Student: The binder covers a patch of strands and neighbouring loops on small ribosomal subunit protein uS19c, from Pentapetalae.

The target sequence is: MTRSLKKNPFVANHLLRKINKLNTKAEKDIIITWSRASTIIPTMIGHTIAIHNGKEHLPIYITDRMVGHKLGEFSPTLNFRGHAKNDNRSRR

The starting minibinder, 65 residues long, is: SSDEEYYRKVLRYAYRLLRKLRKRLKKTSDPKLRRKLRQQIQPLKNMIEAVEADRAAAEAAAAQQ

Here is the predicted structure of the unmutated complex.
Amino acid sequence: MTRSLKKNPFVANHLLRKINKLNTKAEKDIIITWSRASTIIPTMIGHTIAIHNGKEHLPIYITDRMVGHKLGEFSPTLNFRGHAKNDNRSRR
Amino acid sequence: SSDEEYYRKVLRYAYRLLRKLRKRLKKTSDPKLRRKLRQQIQPLKNMIEAVEADRAAAEAAAAQQ
């Protein structure tokens, strides 16, 4: 069952420009971004998007089943000091 | 091919990060931080498997030309 895309999903402009440039050249690459709010769209399939999690850019290889989800869903935040004390927040 | 160069680049990045995260996990005794590190490690391992599968499929497709 394929997740349907919303009309005009949000994609950060710099991310969309990088994806479109690579696709025009028929190339794949690792794309570094901080945009956790961007929606994964079909033109991203086969690329690797590295999303910052507070410490590292965690690479995510984009597959078709990910389309329609937000990039941040695949990059849980890592914070040594801010999250260690709250059990309810760590149950995710 | 350029596909093979891409796959090697992605896998090199992923294995370097996996090694770094595993090293951090061994050095950390805080159970909550250990769980968060495992939550990053498992998807990274799954990603490596997916990339390897696509690499093998691309190699097979290229061999048919």

How do they meet?

Tutor: The binder's first helix runs from target Asp29, Ile30 and Thr48 across Pro59 to Glu56. Its second helix reaches from target Leu78 back to Tyr61. All structures and outcomes here are computed, not measured, and real binding may differ.

Student: The first trial changes binder Tyr6 to Glu and Gln40 to Leu. Does it outperform the starting design?

Tutor: No, it is predicted to underperform badly. Tyr6, in the first helix, rests against target Lys28 and Asp29 and hydrogen bonds to Thr48 and the backbone of Gly46 and Thr48. Gln40, in the second, hydrogen bonds to target Asn53 and the Pro76 backbone. The variant cannot be placed reliably, and neither replacement can be blamed alone.

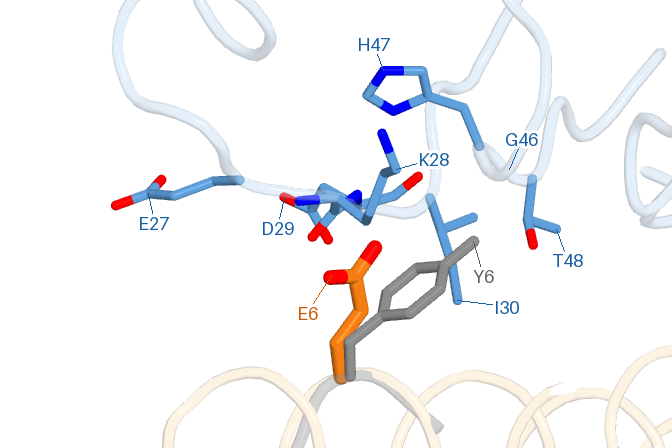
Tyr6 to Glu, overlaid on the earlier pose near target Asp29 and Thr48, with the old side chain gray, the new one orange and target residues blue. Dashes in these pictures mark polar contacts in a single prediction; the text follows the consensus of the predictions, so the two can differ.

Student: Is binding better after Tyr6 to Phe and Leu33 to Tyr, or not?

Tutor: It is predicted to be worse. Phe6 still meets target Lys28 and Asp29 but, lacking the hydroxyl, loses the hydrogen bonds. In the second helix, Leu33 only grazes target Leu78 and Phe80, and Tyr33 makes no lasting contact. The missing hydroxyl is the likelier cause, though it is not isolated.

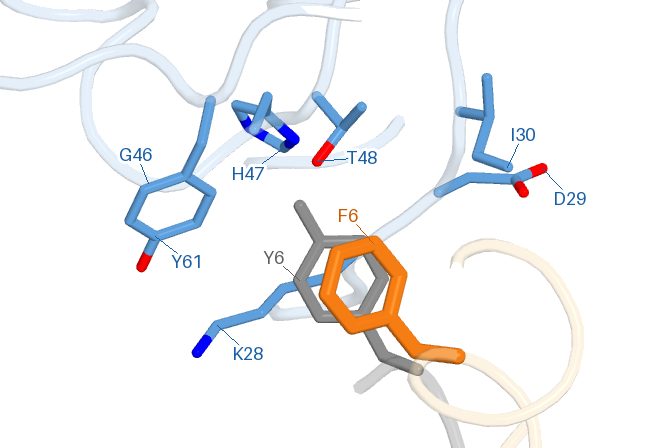
Tyr6 to Phe beside target Lys28, Asp29, Gly46 and Thr48.

Student: Does the Lys32 to Tyr variant bind less well than the best design so far?

Tutor: No, it is expected to bind about as well. Lys32, in the second helix, has no stable partner, whereas Tyr32 leans on target Phe80 and hydrogen bonds to its backbone. These contacts bring no evident benefit, so the starting design stays.

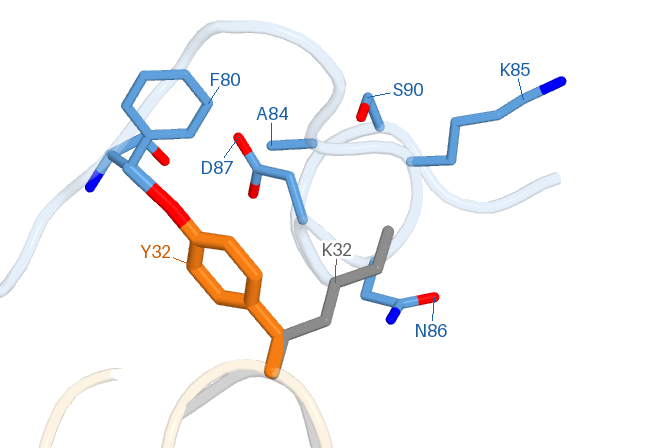
Lys32 to Tyr near target Phe80.

Student: Do Lys20 to Arg and Lys32 to Arg undermine what that design does well?

Tutor: No, predicted binding keeps pace, though neither is kept. Both preserve a positive charge. Arg20, in the first helix, retains the salt bridge to target Glu56 while losing lysine's close fit against it, and position 32 stays unengaged.

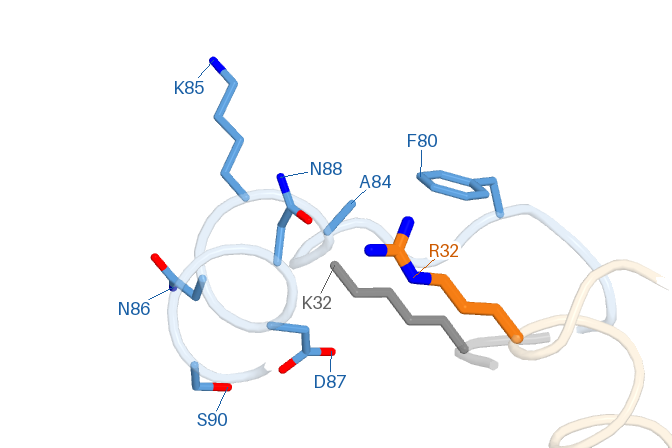
Lys32 to Arg, with target Phe80, Ala84 and Asp87.

Student: Were the binder to carry Lys9 to Asn and Gln40 to Leu, how would it fare?

Tutor: Likely worse, by the prediction. Lys9, in the first helix, forms a salt bridge with target Asp29 and lies against Ile30, while short, neutral Asn9 only brushes Ile30. Leu40 touches target Pro76 and Leu78 but cannot make glutamine's hydrogen bonds. Either polar loss could matter.

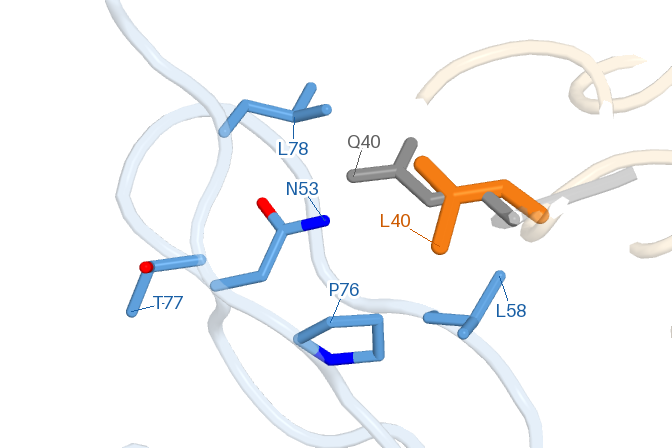
Gln40 to Leu among target Asn53, Pro76 and Leu78.

Student: Does a variant with Lys32 to Arg and Asp54 to Trp outperform the best design so far?

Tutor: No, it is modelled to underperform. Asp54, in the second helix, hydrogen bonds to target Tyr61, and Trp54 keeps the contact without the bond. Arg32 here reaches target Phe80 but sits near the similarly charged Arg81. The lost bond, the repulsion or both may be responsible.

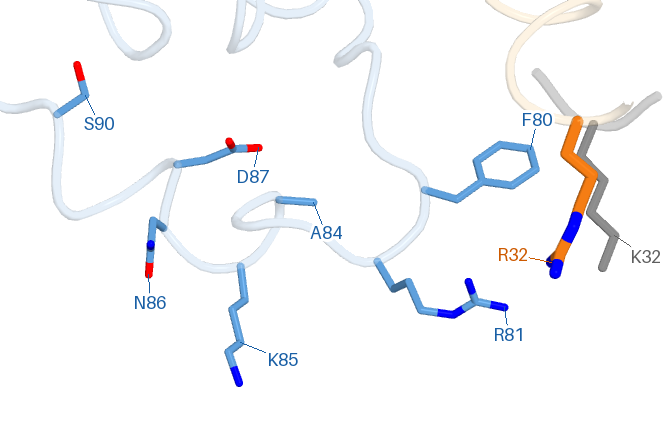
Lys32 to Arg near target Phe80 and Arg81.

Student: Is binding better after Leu21 to Tyr, or not?

Tutor: Better, yes, in the prediction. Leu21, in the first helix, has no consistent contact. The longer tyrosine lies against target Glu56 and hydrogen bonds to it and Asn53, so a polar-tipped ring seems to suit this loop. That apparently outweighs the loss of some Glu56 contacts from binder Leu17, Lys20 and Arg24. Tyr21 is carried forward.

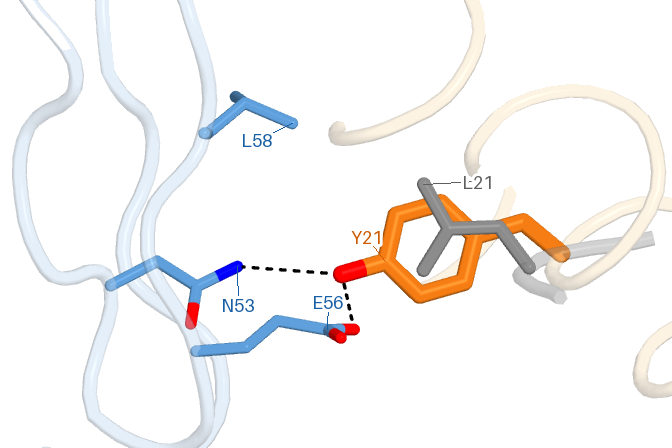
Leu21 to Tyr beside target Asn53, Glu56 and Leu58.

Student: With Val10 to Met added, does the design bind less well?

Tutor: Yes, the prediction is that it binds far less well. Both side chains sit against target Ile30 and Thr48 from the first helix, so the contacts do not explain the drop. Perhaps compact valine fits a space that long, flexible methionine fits poorly.

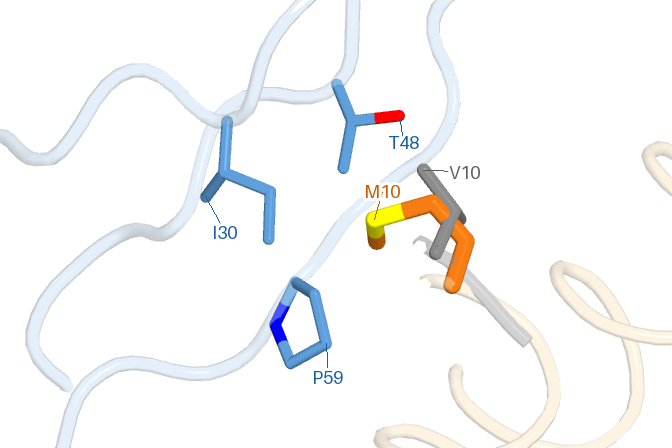
Val10 to Met, with target Ile30, Thr48 and Pro59.

Student: Do Tyr6 to Thr and Tyr13 to Ile undermine the best design so far?

Tutor: Yes, they severely undermine its predicted binding. Tyr13, in the first helix, covers target Ile30, Ala50 and Pro59 and hydrogen bonds to the His57 backbone. No dependable arrangement emerges for the variant. Plausibly, the short side chains cannot reach where the tyrosines do.

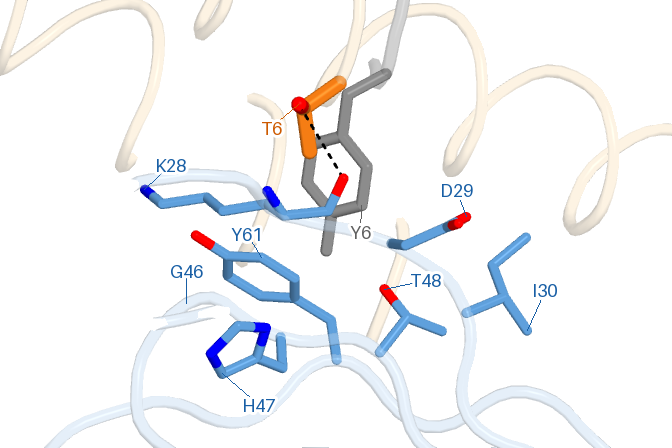
Tyr6 to Thr, with target Asp29, Gly46 and Thr48.

Student: Were Tyr6 to Thr paired with Ala50 to Tyr instead, how would the binder fare?

Tutor: It is expected to fare far worse than the best design so far. Ala50, in the second helix, only skims target Tyr61 and Thr63. The variant's placement is again uncertain, so crowding by Tyr50 cannot be judged, but losing Tyr6 is a recurring suspect.

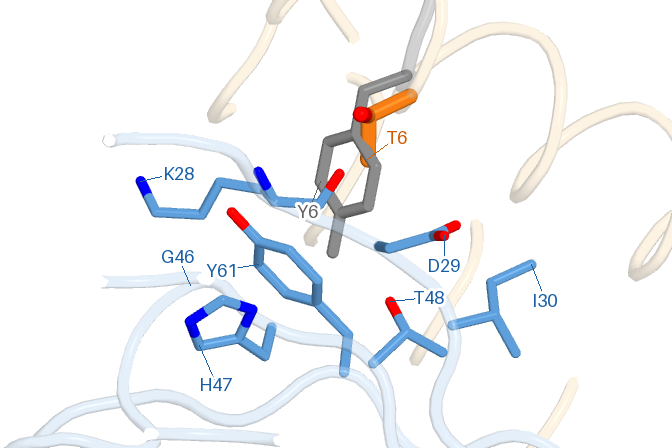
Tyr6 to Thr, overlaid on the earlier pose near target Lys28, Asp29 and Thr48.

Student: Does Tyr6 to Thr with Lys20 to His outperform the best design so far?

Tutor: No, it is computed to underperform by a wide margin. This complex is also too uncertain to read contacts from. Histidine is mostly neutral, so it would probably give up the salt bridge to target Glu56, on top of whatever losing Tyr6 costs.

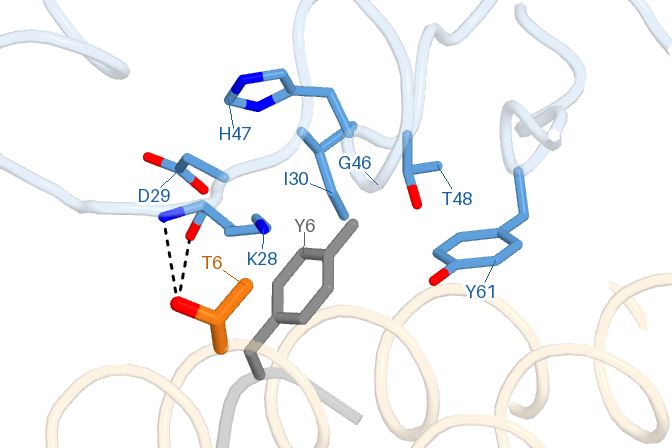
Tyr6 to Thr, with target Ile30, Gly46 and Thr48.

Student: Is binding better after Tyr6 to Met and Leu17 to Ile?

Tutor: No, it is predicted to be far worse. Met6 keeps contact with target Lys28 and Asp29 but, like phenylalanine, loses the hydrogen bonds. Ile17, in the first helix, holds target Leu58 but loses Pro59. Both may contribute, yet nonpolar bulk alone again seems insufficient at position 6.

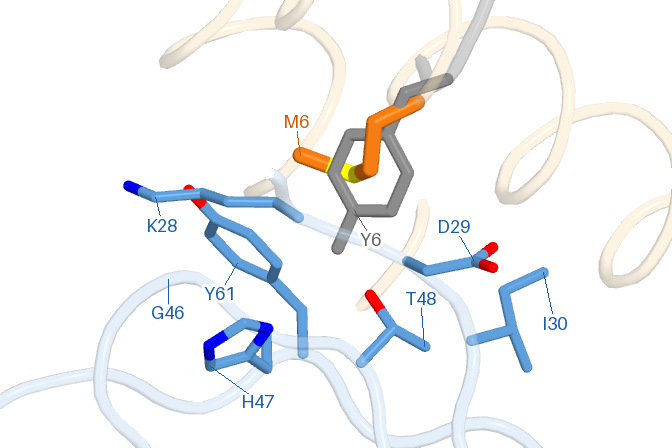
Tyr6 to Met near target Lys28, Asp29 and Thr48.

Student: Does Lys9 to Leu make the design bind less well?

Tutor: Yes, modelled binding is far weaker. Leucine preserves the contact with target Ile30 but cannot form the salt bridge to Asp29. Because this replacement comes alone, it points to the positive charge as important here.

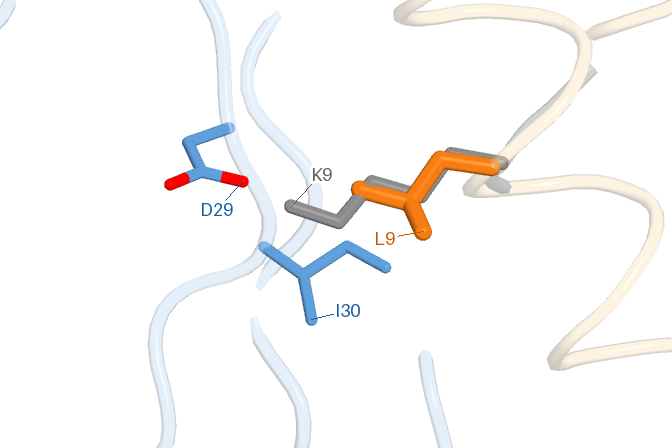
Lys9 to Leu beside target Asp29 and Ile30.

Student: Do Leu17 to Met and Asp30 to Ser undermine what the binder already does well?

Tutor: No, they are predicted to build on it, and both are carried forward. Met17 keeps target Leu58 and loses Pro59, as Ile17 does, while binder position 30, in a loop, stays unengaged. Elsewhere, Tyr21 gains contact with target Leu58, and Arg24 regains a salt bridge to target Glu56. Flexible methionine may help its neighbours settle, but neither replacement can take the credit alone.

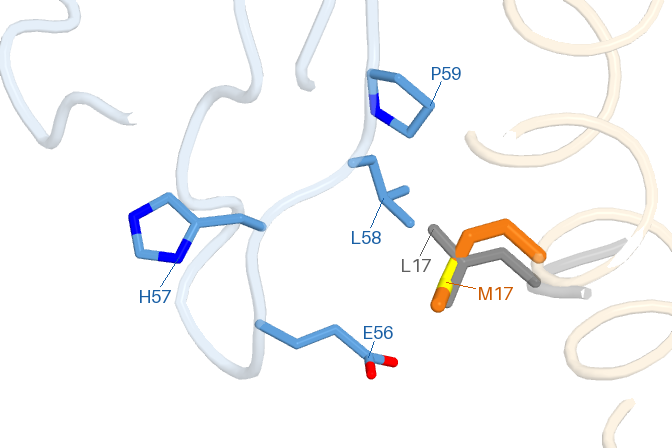
Leu17 to Met, with target Glu56, Leu58 and Pro59.

Student: Were this design to carry Lys9 to Arg and Lys36 to Val, how would it fare?

Tutor: Likely on par, by the prediction, and neither is kept. Arg9 loses contact with target Ile30 but retains the Asp29 salt bridge, supporting the idea that charge matters most there. In the second helix, Val36 settles against target Leu78, which lysine hardly reaches.

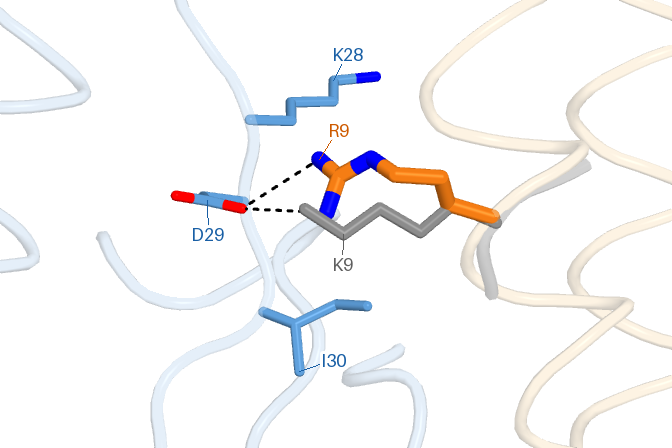
Lys9 to Arg near target Lys28, Asp29 and Ile30.

Student: Does Lys9 to Ile with Gln40 to Tyr outperform the best design so far?

Tutor: No, it is expected to underperform. Tyr40 preserves the hydrogen bonds to target Asn53 and Pro76 and adds one to the Leu78 backbone. Ile9, however, loses the salt bridge to target Asp29 and scarcely meets Ile30. Earlier trials make position 9 the likelier cause.

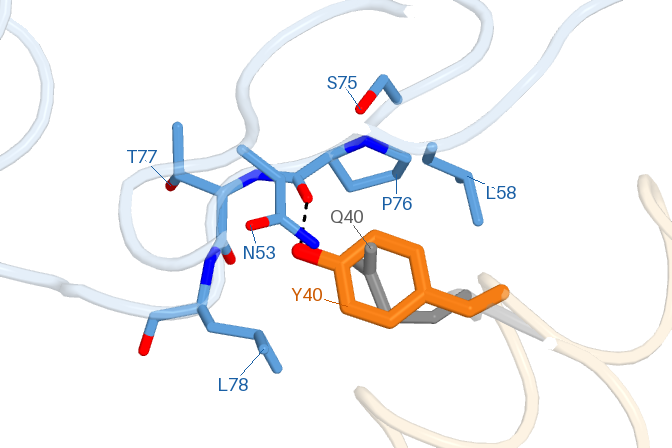
Gln40 to Tyr among target Asn53, Leu58, Pro76 and Leu78.

Student: With Lys36 to Val alone, does the design bind less well?

Tutor: No, predicted binding is about the same. Val36 again gains target Leu78, but binder Leu37 loses that contact, Leu33 loses target Phe80, and Gln40 loses its bond to target Asn53. Gains and losses may cancel, and Lys36 stays.

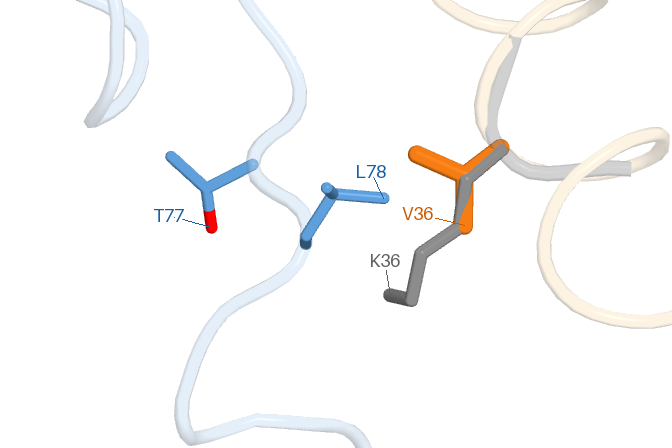
Lys36 to Val beside target Thr77 and Leu78, with the old binder overlaid on the new pose.

Student: Does Tyr13 to Val undermine the best design so far?

Tutor: Yes, computed binding is weaker. Valine still touches target Ile30 and Pro59 but loses Ala50 and the hydrogen bond to the His57 backbone. Tyrosine's reach and hydroxyl probably suit these strands better.

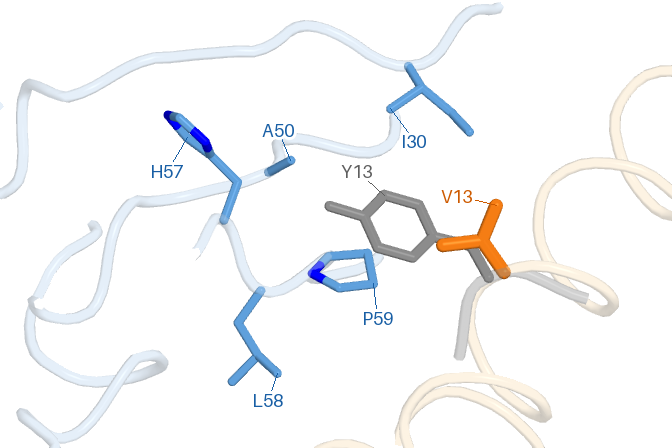
Tyr13 to Val, with target Ile30, Ala50, His57 and Pro59.

Student: Which design is best overall?

Tutor: The one carrying Leu17 to Met, Leu21 to Tyr and Asp30 to Ser. It is predicted to bind far better than the starting design, with a confidently modelled interface.

Its sequence is: SSDEEYYRKVLRYAYRMLRKYRKRLKKTSSPKLRRKLRQQIQPLKNMIEAVEADRAAAEAAAAQQ

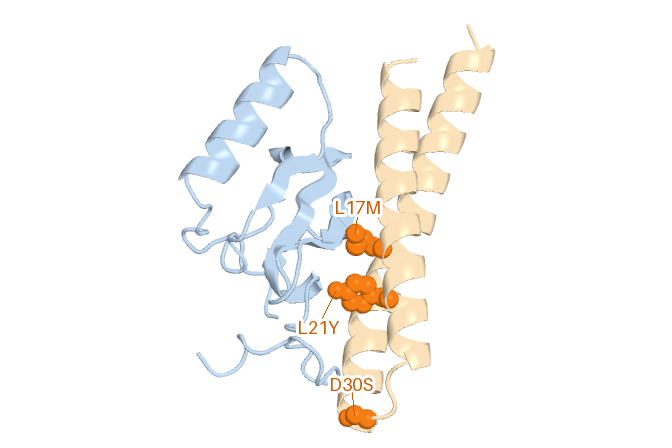
The whole final complex, with the target pale blue, the binder pale orange and the side chains that differ from the start as orange spheres.

Student: So what does this target want from a binder?

Tutor: Along the first helix, the predictions favor tyrosines that combine close contact with hydrogen bonding: Tyr6 at target Gly46 and Thr48, Tyr13 at target His57, and Tyr21 at target Asn53 and Glu56. They also favor lysine or arginine at position 9, facing target Asp29, compact Val10, and Met17 together with Ser30 in the loop.

On the second helix, the favored design sets nonpolar Leu37, Leu44, Met47 and Val51 across target Leu78, Pro59 and Tyr61, though these are untested. Gln40 and Asp54 supply hydrogen bonds, with evidence only from paired replacements, and positions 32 and 36 appear tolerant. The predictions argue against replacing Tyr6, shrinking Tyr13, lengthening Val10 or removing the positive charge at position 9.